Designing a minibinder for a Thalassotalea DUF3081 protein

The target is a DUF3081 domain-containing protein from Thalassotalea.

Target sequence: MENLIDNKLALTAFERITRLGEKTDTGYQFQGVSAWQDYDGYTCFLGYNDVTMTLMFHGKYDIEYSTSDSLKQFMKKINLICAD

Starting binder sequence: NDSKAERERLFGEIEELRDLIFEKDPEISEDVRNRLYNVYDALKRLKSIPKKLYEALLSNVERMRSDLEAGEVEPFTVAIFLIASILGVLNAQ

A model of the two together, with the target as the first chain:
């Protein structure tokens, strides 16, 4: 599962959500995916339903999810956001 | 409060960083470094952001510069995290 998650793809999605999305109280939302940040500058987040992906500056990441189906749907959304 | 011009400078840096991400991949290291210097200068001129946020952002931008120079982080990653940092400042108002 970890080999299917491309950090560059997730970072691309994050940028697109902040550019194309609507501002929310905590960040931005685009096509149902939320993007927000910790103000210390080292941590960015993507959220969809029960899935939260944590993106760290030096390329580490963490993904918290309830089921493999939740993760699959999250990855589908990320790929759709990154498709031109 | 912060001047309109300083906020507009930061919006301009976001647009430049987005252009770098969208347009070119191979040579963005030098351009990202120039954006880091511009962002650092603009952040130093802001007067109305919380001191803790201000100090954290300046420290982080300097660390981003250092890691980029050492080759410890990809320019693409720096550009995105820098955009996020600027947006955090602008949204704090």
């Amino acid at each position: 599962m970890e080999n299917l998650i491309d950090n560059k793809l997730a970072l691309t999605a994050f940028e697109r959500i902040t550019r194309l999305g609507e501002k929310t109280d905590t960040g931005y939302q685009f096509q149902g995916v939320s993007a927000w940040q910790d103000y210390d500058g080292y941590t960015c987040f993507l959220g969809y339903n029960d899935v939260t992906m944590t993106l760290m500056f030096h390329g580490k990441y963490d993904i918290e999810y309830s089921t493999s189906d939740s993760l699959k749907q999250f990855m589908k959304k990320i790929n759709l956001i990154c498709a031109d | 409060n912060d001047s309109k011009a300083e906020r507009e400078r930061l919006f301009g840096e976001i647009e430049e960083l987005r252009d770098l991400i969208f347009e070119k991949d191979p040579e963005i290291s030098e351009d990202v470094r120039n954006r880091l210097y511009n962002v650092y200068d603009a952040l130093k001129r802001l007067k109305s952001i919380p001191k803790k946020l201000y100090e954290a952002l300046l420290s982080n931008v300097e660390r981003m510069r250092s890691d980029l120079e050492a080759g410890e982080v990809e320019p693409f990653t720096v550009a995105i995290f820098l955009i996020a940092s600027i947006l955090g400042v602008l949204n704090a108002q």

All structures and binding changes here are computed predictions, with nothing measured.

The first mutant changes serine 85 to tyrosine in the binder's fourth helix, where the serine only grazes the target's Gln37 and Gly41. Does predicted binding rise? Yes, it rises, and this mutant becomes the template, the design on which further edits are made. Tyr85 lies against Gly41 and hydrogen bonds to its backbone, probably bridging a gap that serine leaves open.

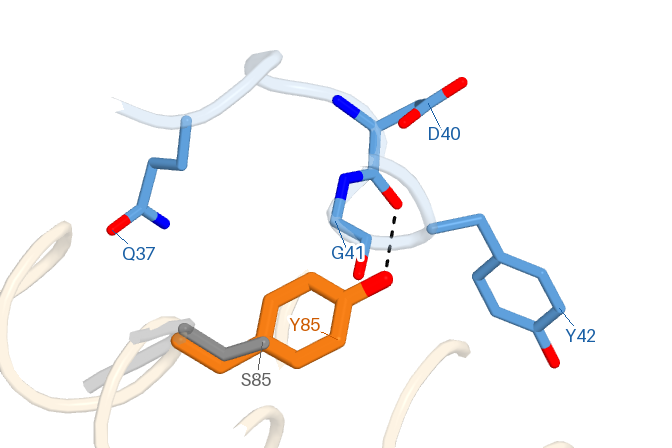
Serine 85 to tyrosine near target Gln37, Asp40, Gly41 and Tyr42, with the old side chain gray, the new one orange and target residues blue. These views use one predicted model apiece and draw its polar contacts as dashes; a bond that most other predictions lack is treated as absent in the text.

In the binder's second helix, Arg35 touches the target's Arg19 and hydrogen bonds to the Thr18 backbone. Will arginine 35 to serine strengthen modelled binding? No, it stays about the same, and the template stands. Ser35 hydrogen bonds to target Glu15 instead, perhaps an even trade.

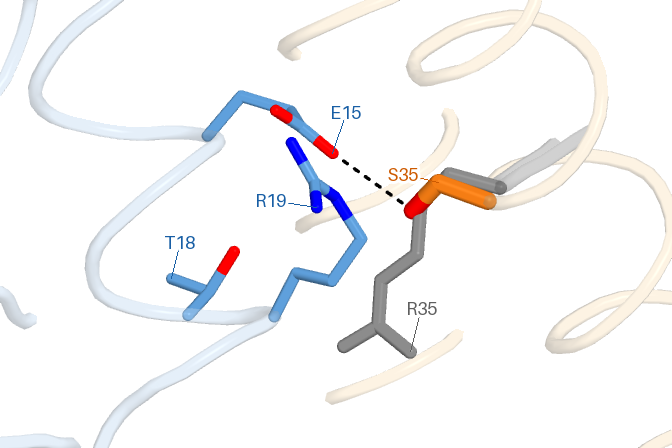
Arginine 35 to serine, with target Glu15, Thr18 and Arg19.

Ile83, in the fourth helix, just brushes the target's Glu15. Which is predicted to bind more tightly, the template or the isoleucine 83 to tyrosine mutant? The template, by a wide margin. Tyr83 hardly reaches target Thr18 and Arg19, while the binder's Arg35 and Tyr85 lose their hydrogen bonds to the target backbone. The ring may disturb the fit around it.

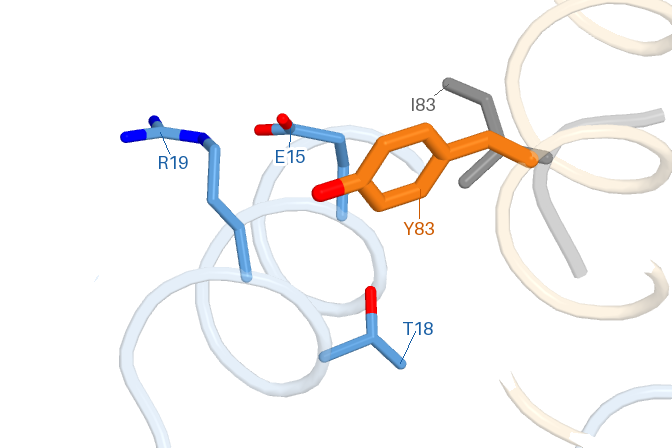
Isoleucine 83 to tyrosine, with target Glu15, Thr18 and Arg19.

Next door, Ala84 rests on the target's Phe14 and makes a backbone hydrogen bond with Gln37. What is the computed net effect of alanine 84 to phenylalanine? A large loss. Phe84 touches target Phe14, Glu15, Thr18, Gln37 and Cys44, but the hydrogen bond disappears, and the binder's Phe81 leaves target Thr43. The ring probably crowds a snug site.

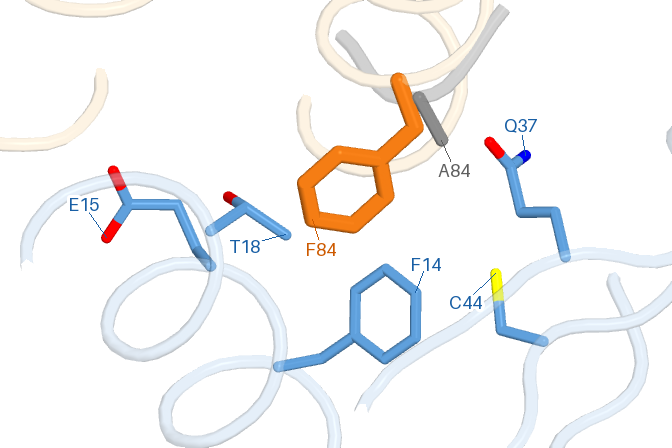
Alanine 84 to phenylalanine, with target Phe14, Glu15, Thr18, Gln37 and Cys44.

In the binder's third helix, Asn60 has only slight contact with the target's Asp40. Does expected binding rise after asparagine 60 to histidine? No, it falls. His60 meets target Asp40 and Tyr42 and hydrogen bonds to the Asp40 backbone. Yet the binder's Thr77 loses target Phe57, and Arg35 loses Thr18 and Arg19, so fitting the ring may cost more than it earns.

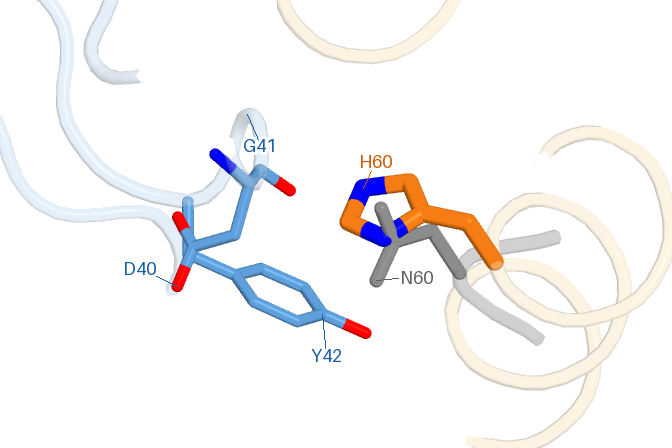
Asparagine 60 to histidine, with target Asp40, Gly41 and Tyr42.

Along the same helix, Asp67 lies against the target's Phe57 and hydrogen bonds to His58. Will aspartate 67 to leucine let the modelled binder engage more strongly? No, less strongly. Leucine keeps the Phe57 contact but cannot hydrogen bond to His58, which suggests that this position needs a polar tip.

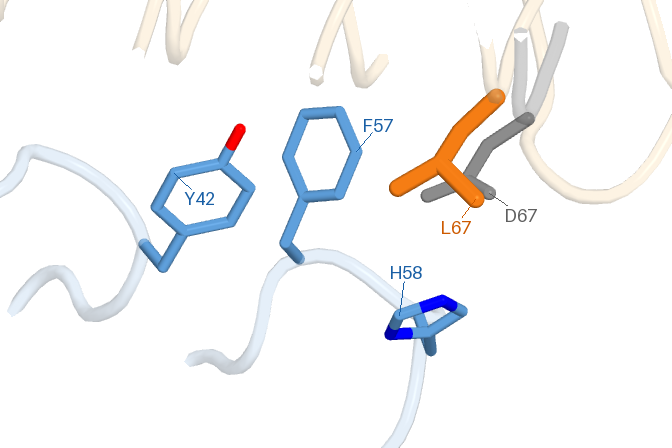
Aspartate 67 to leucine, with target Tyr42, Phe57 and His58.

Asp31, in the second helix, skims the target's Glu15 and Arg19. Between the template and the aspartate 31 to serine mutant, which has the tighter predicted binding? Neither; they look equivalent, so the template is kept. Ser31 hydrogen bonds to Arg19, apparently an adequate substitute for a loosely engaged aspartate.

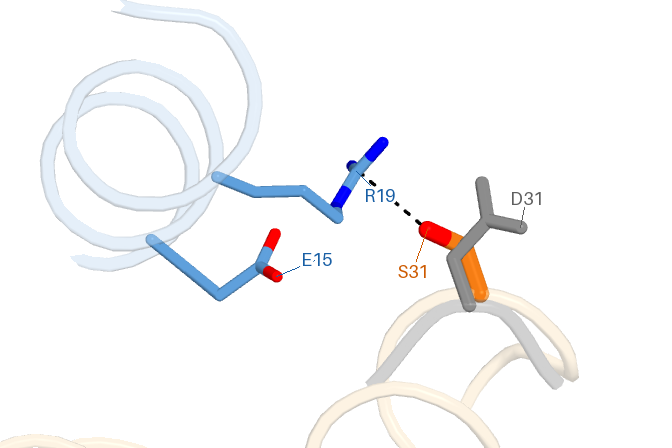
Aspartate 31 to serine, with target Glu15 and Arg19.

Another mutant pairs aspartate 67 to glutamate with asparagine 91 to aspartate. Asp67 contacts the target's Phe57 and His58, while Asn91, late in the fourth helix, touches Lys23 and hydrogen bonds to Tyr28. What is the net effect on predicted binding? A gain, and both edits join Tyr85 in the template.

The longer Glu67 keeps its predecessor's contacts and also nestles against His58. Asp91 keeps the Tyr28 bond and adds a salt bridge to Lys23. Elsewhere, the binder's Asp31 now forms a salt bridge with target Arg19. Better charge pairing is a plausible cause, but neither edit can take the credit alone.

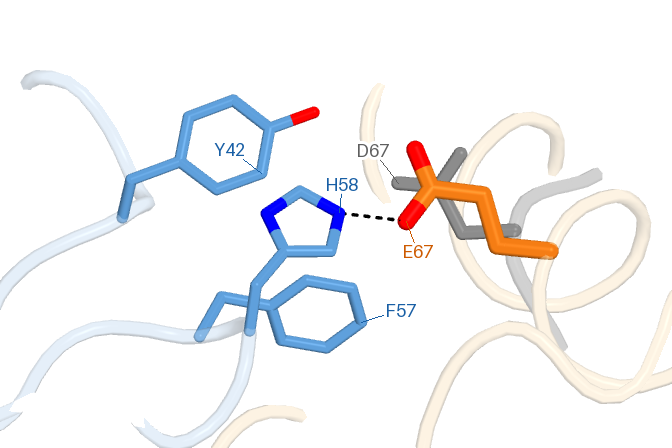
Aspartate 67 to glutamate, with target Tyr42, Phe57 and His58.

The binder's Arg35 now has a salt bridge to target Glu15 and hydrogen bonds to Thr18 and the Glu15 backbone, but sits near the like-charged Arg19. Does computed binding rise after arginine 35 to glutamine? No, it stays flat, and the edit is not kept. Gln35 touches Glu15 and Arg19 and hydrogen bonds to Thr18. Losing an attraction and a repulsion together may cancel out.

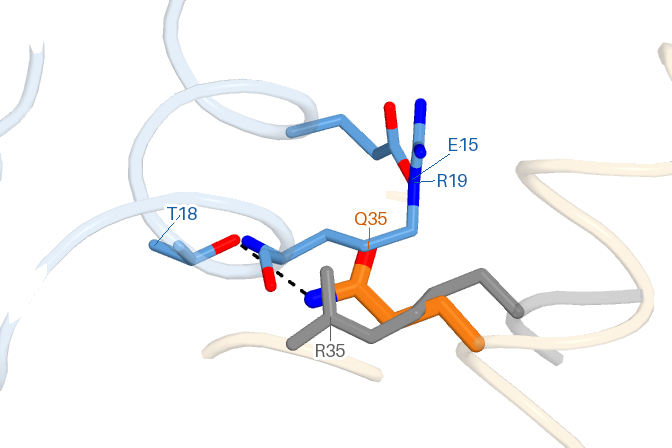
Arginine 35 to glutamine, with target Glu15, Thr18 and Arg19.

Will aspartate 31 to alanine, at the binder residue now paired with target Arg19, strengthen predicted binding? No, it weakens greatly. Ala31 finds no lasting contact, and the binder's Arg35 loses its hold on target Glu15. The aspartate seems to support a network of charges beyond its own salt bridge.

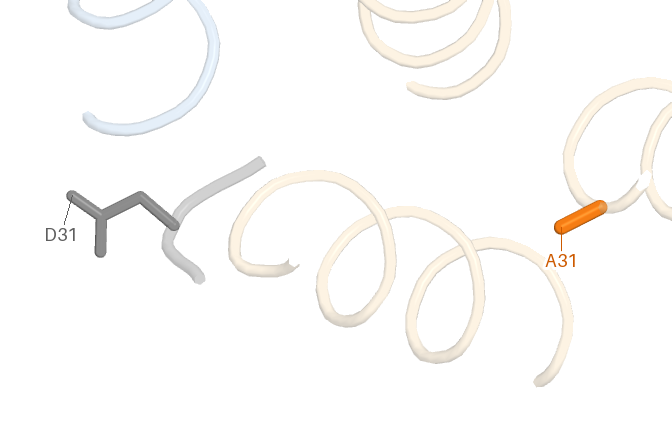
Aspartate 31 to alanine, with the old binder overlaid on the new pose and no target residue near enough to draw.

Aspartate 31 to asparagine puts a neutral group of similar shape opposite the target's Arg19. Does this mutant or the template bind more tightly in the model? The template does. Asn31 makes no stable contact, and the binder's Arg35 again parts from target Glu15. Shape alone appears unable to replace the charge in this template.

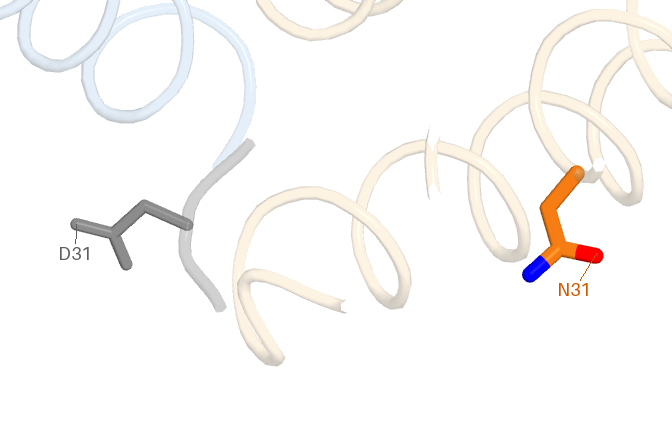
Aspartate 31 to asparagine, with the old binder overlaid on the new pose and no target residue in range.

Now take aspartate 31 to arginine together with glutamate 72 to serine. The binder's Asp31 pairs with target Arg19, and Glu72, in a loop, grazes target His58. What is the expected net effect? A loss. Ser72 still only grazes His58, while Arg31 has no settled partner. Repulsion from Arg19 is a likely contributor, though the edits are not separated.

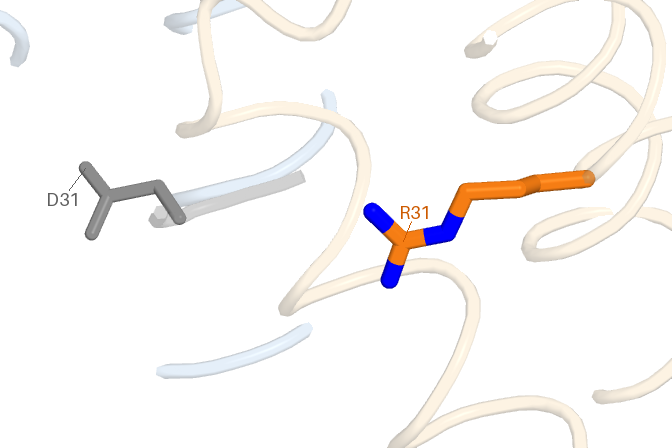
Aspartate 31 to arginine, with the old binder overlaid on the new pose and no target residue close enough to show.

Arginine 35 to glutamate reverses the binder's charge facing target Glu15, Thr18 and Arg19. Does predicted binding rise? No, it falls. Glu35 retains only a contact with Arg19. Since neutral serine and glutamine are tolerated, the trouble is probably a negative charge beside Glu15.

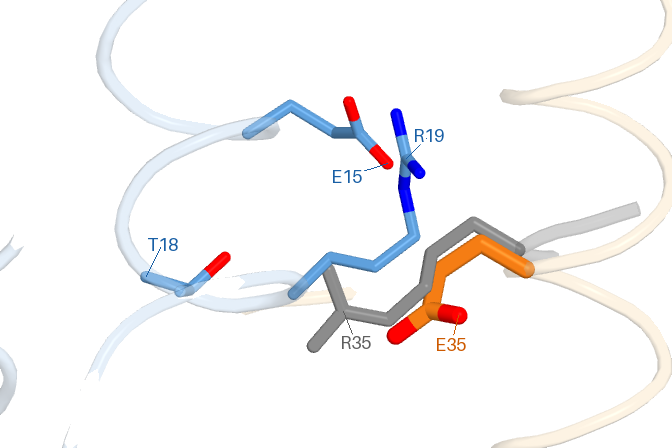
Arginine 35 to glutamate, with target Glu15, Thr18 and Arg19.

The binder's Glu67 meets target Phe57 and His58, and Tyr85 bonds to the target's Gly41 backbone. Will glutamate 67 to aspartate plus tyrosine 85 to alanine give stronger modelled binding? No, weaker. Asp67 keeps the His58 hydrogen bond but fits less closely, Ala85 scarcely reaches Gly41, and the binder's Asp31 loses its salt bridge. Shortening either side chain could be responsible.

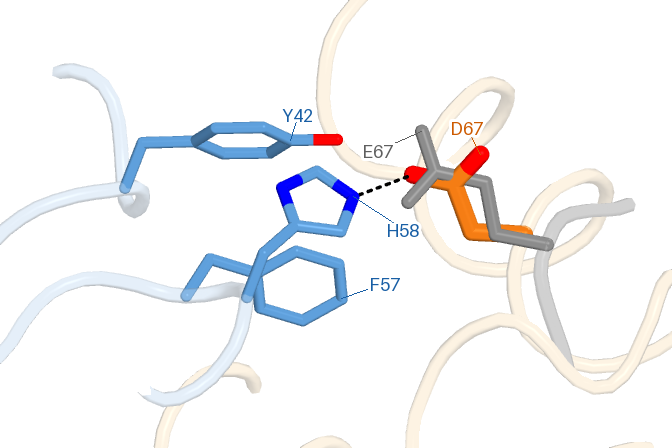
Glutamate 67 to aspartate, with target Tyr42, Phe57 and His58.

Consider aspartate 31 to arginine with alanine 84 to threonine, where the old residues meet target Arg19 and target Phe14 and Gln37, respectively. Which is predicted to bind more tightly, mutant or template? The template, by far. Arg31 again lacks a partner, and Thr84 touches Phe14 and Gln37 without the backbone hydrogen bond. The drop exceeds that of the other Arg31 mutant, hinting that even modest bulk at 84 is costly.

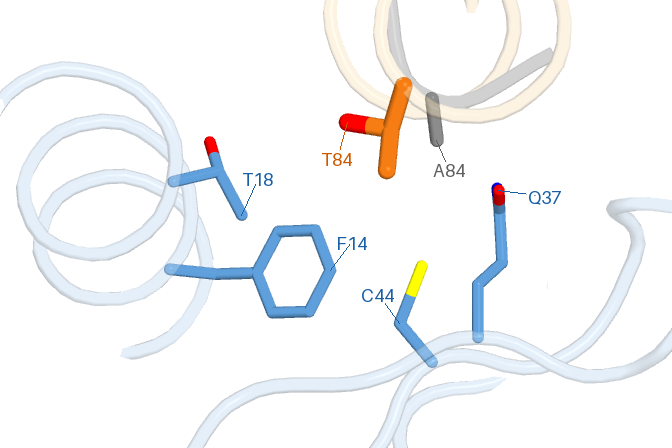
Alanine 84 to threonine, with target Phe14, Thr18, Gln37 and Cys44.

The binder's Asp91 has a salt bridge to target Lys23 and a hydrogen bond to Tyr28. What is the computed net effect of aspartate 91 to tyrosine? A loss. The ring leans on both residues but makes neither bond, so surface contact seems a poor substitute for polar pairing here.

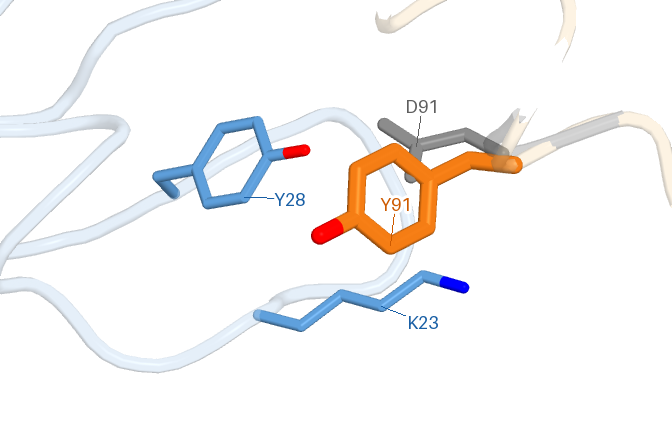
Aspartate 91 to tyrosine, with target Lys23 and Tyr28.

In the fourth helix, Phe76 covers the target's Lys8 and Leu11, and Leu87 rests on Thr18. Does predicted binding rise after phenylalanine 76 to tyrosine and leucine 87 to lysine? No, it falls sharply. Tyr76 keeps the ring's contacts and adds a hydrogen bond to target Thr12. Lys87 only skirts Thr18 and Tyr28, and the binder's Asp31 loses its salt bridge. Replacing a nonpolar contact with a charge makes lysine the likelier cause, though it is not tested alone.

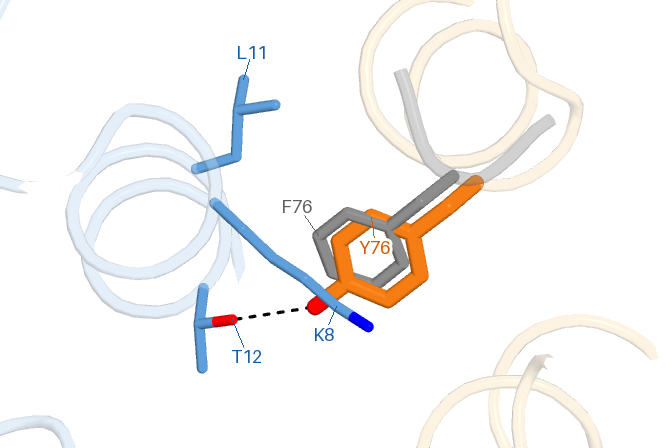
Phenylalanine 76 to tyrosine, with target Lys8, Leu11 and Thr12.

Arginine 35 to lysine alters the binder residue facing target Glu15, Thr18 and Arg19, and phenylalanine 76 to glutamate alters the one on Lys8 and Leu11. Will the pair strengthen expected binding? No, it is far weaker, and the model finds no reliable arrangement for the complex, so there are no contacts to interpret. Position 35 accepts some other side chains, which casts suspicion on losing the ring at 76, without proving it.

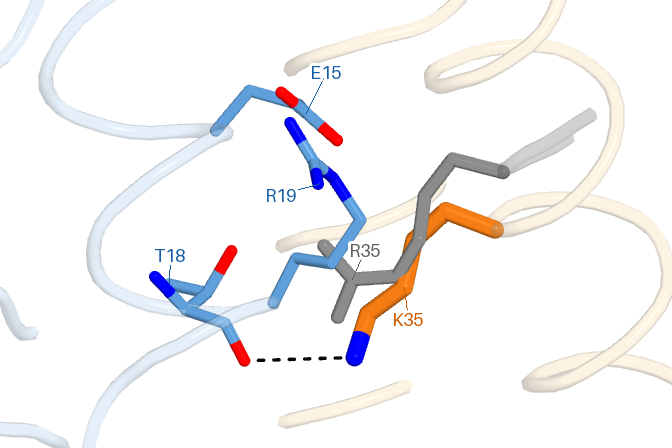
Arginine 35 to lysine, with target Glu15, Thr18 and Arg19.

In the current template, the third helix's Asn60 lightly brushes the target's Gly41. Which binds more tightly in the model, the template or the asparagine 60 to valine mutant? The mutant, which becomes the template. Val60 settles against Gly41. The binder's Phe81 gains contact with target Leu11 and Leu55, and Tyr85 gives up its Gly41 hydrogen bond while reaching Tyr39. A compact nonpolar side chain seems to suit this spot better than asparagine or the larger histidine.

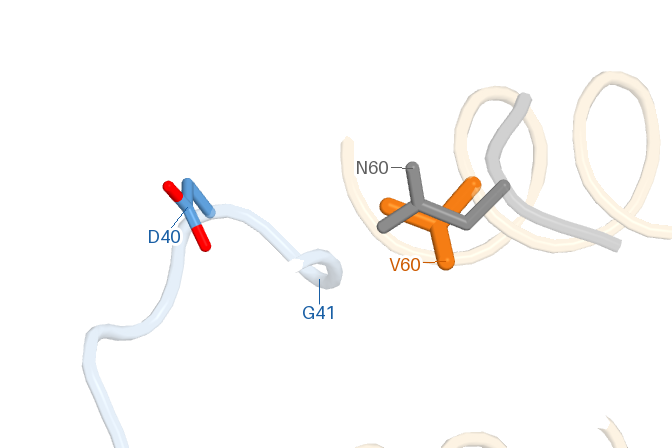
Asparagine 60 to valine, with target Asp40 and Gly41.

This last template is the best design overall, carrying Val60, Glu67, Tyr85 and Asp91. It is predicted to bind far better than the starting design, with a confidently modelled interface.

Final binder sequence: NDSKAERERLFGEIEELRDLIFEKDPEISEDVRNRLYNVYDALKRLKSIPKKLYEALLSVVERMRSELEAGEVEPFTVAIFLIAYILGVLDAQ

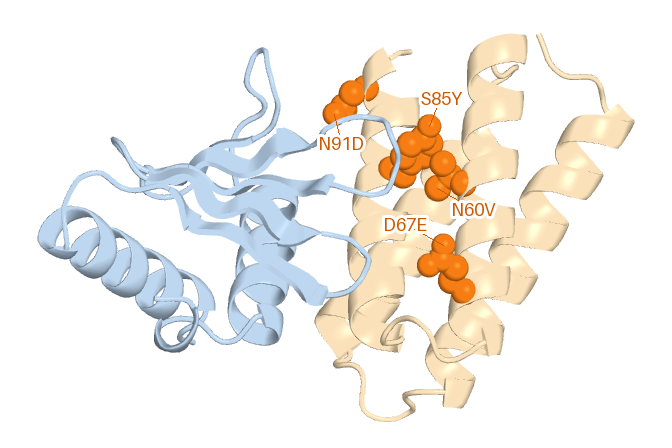
The final complex, with the target pale blue, the binder pale orange and the side chains that differ from the start as orange spheres.

The predictions favor a largely nonpolar core built on the binder's fourth helix. Phe81, never edited, sits among the target's Leu11, Tyr42, Thr43, Cys44, Leu55, Met56 and Phe57. The binder's Met64, Val73, Thr77 and Val78 also gather around target Phe57, Ile80 meets Leu11 and Glu15, and Arg63 bonds to Tyr42. The model prefers a small alanine at binder position 84 against target Phe14, with valine at 60 and tyrosine at 85 beside target Gly41. A ring at 76 and leucine at 87 look worth keeping, though that evidence comes from paired edits.

Around this core, the predictions favor acidic binder residues: Asp31 for target Arg19, Glu67 for His58, and Asp91 for Lys23 and Tyr28. Binder position 35 can be arginine or a neutral polar residue. They disfavor large rings at 60, 83 and 84, a negative charge at 35, and removal of the acids at 31, 67 and 91 once those are paired. Touching more of the target is no guarantee of better predicted binding when it costs the bonds already there.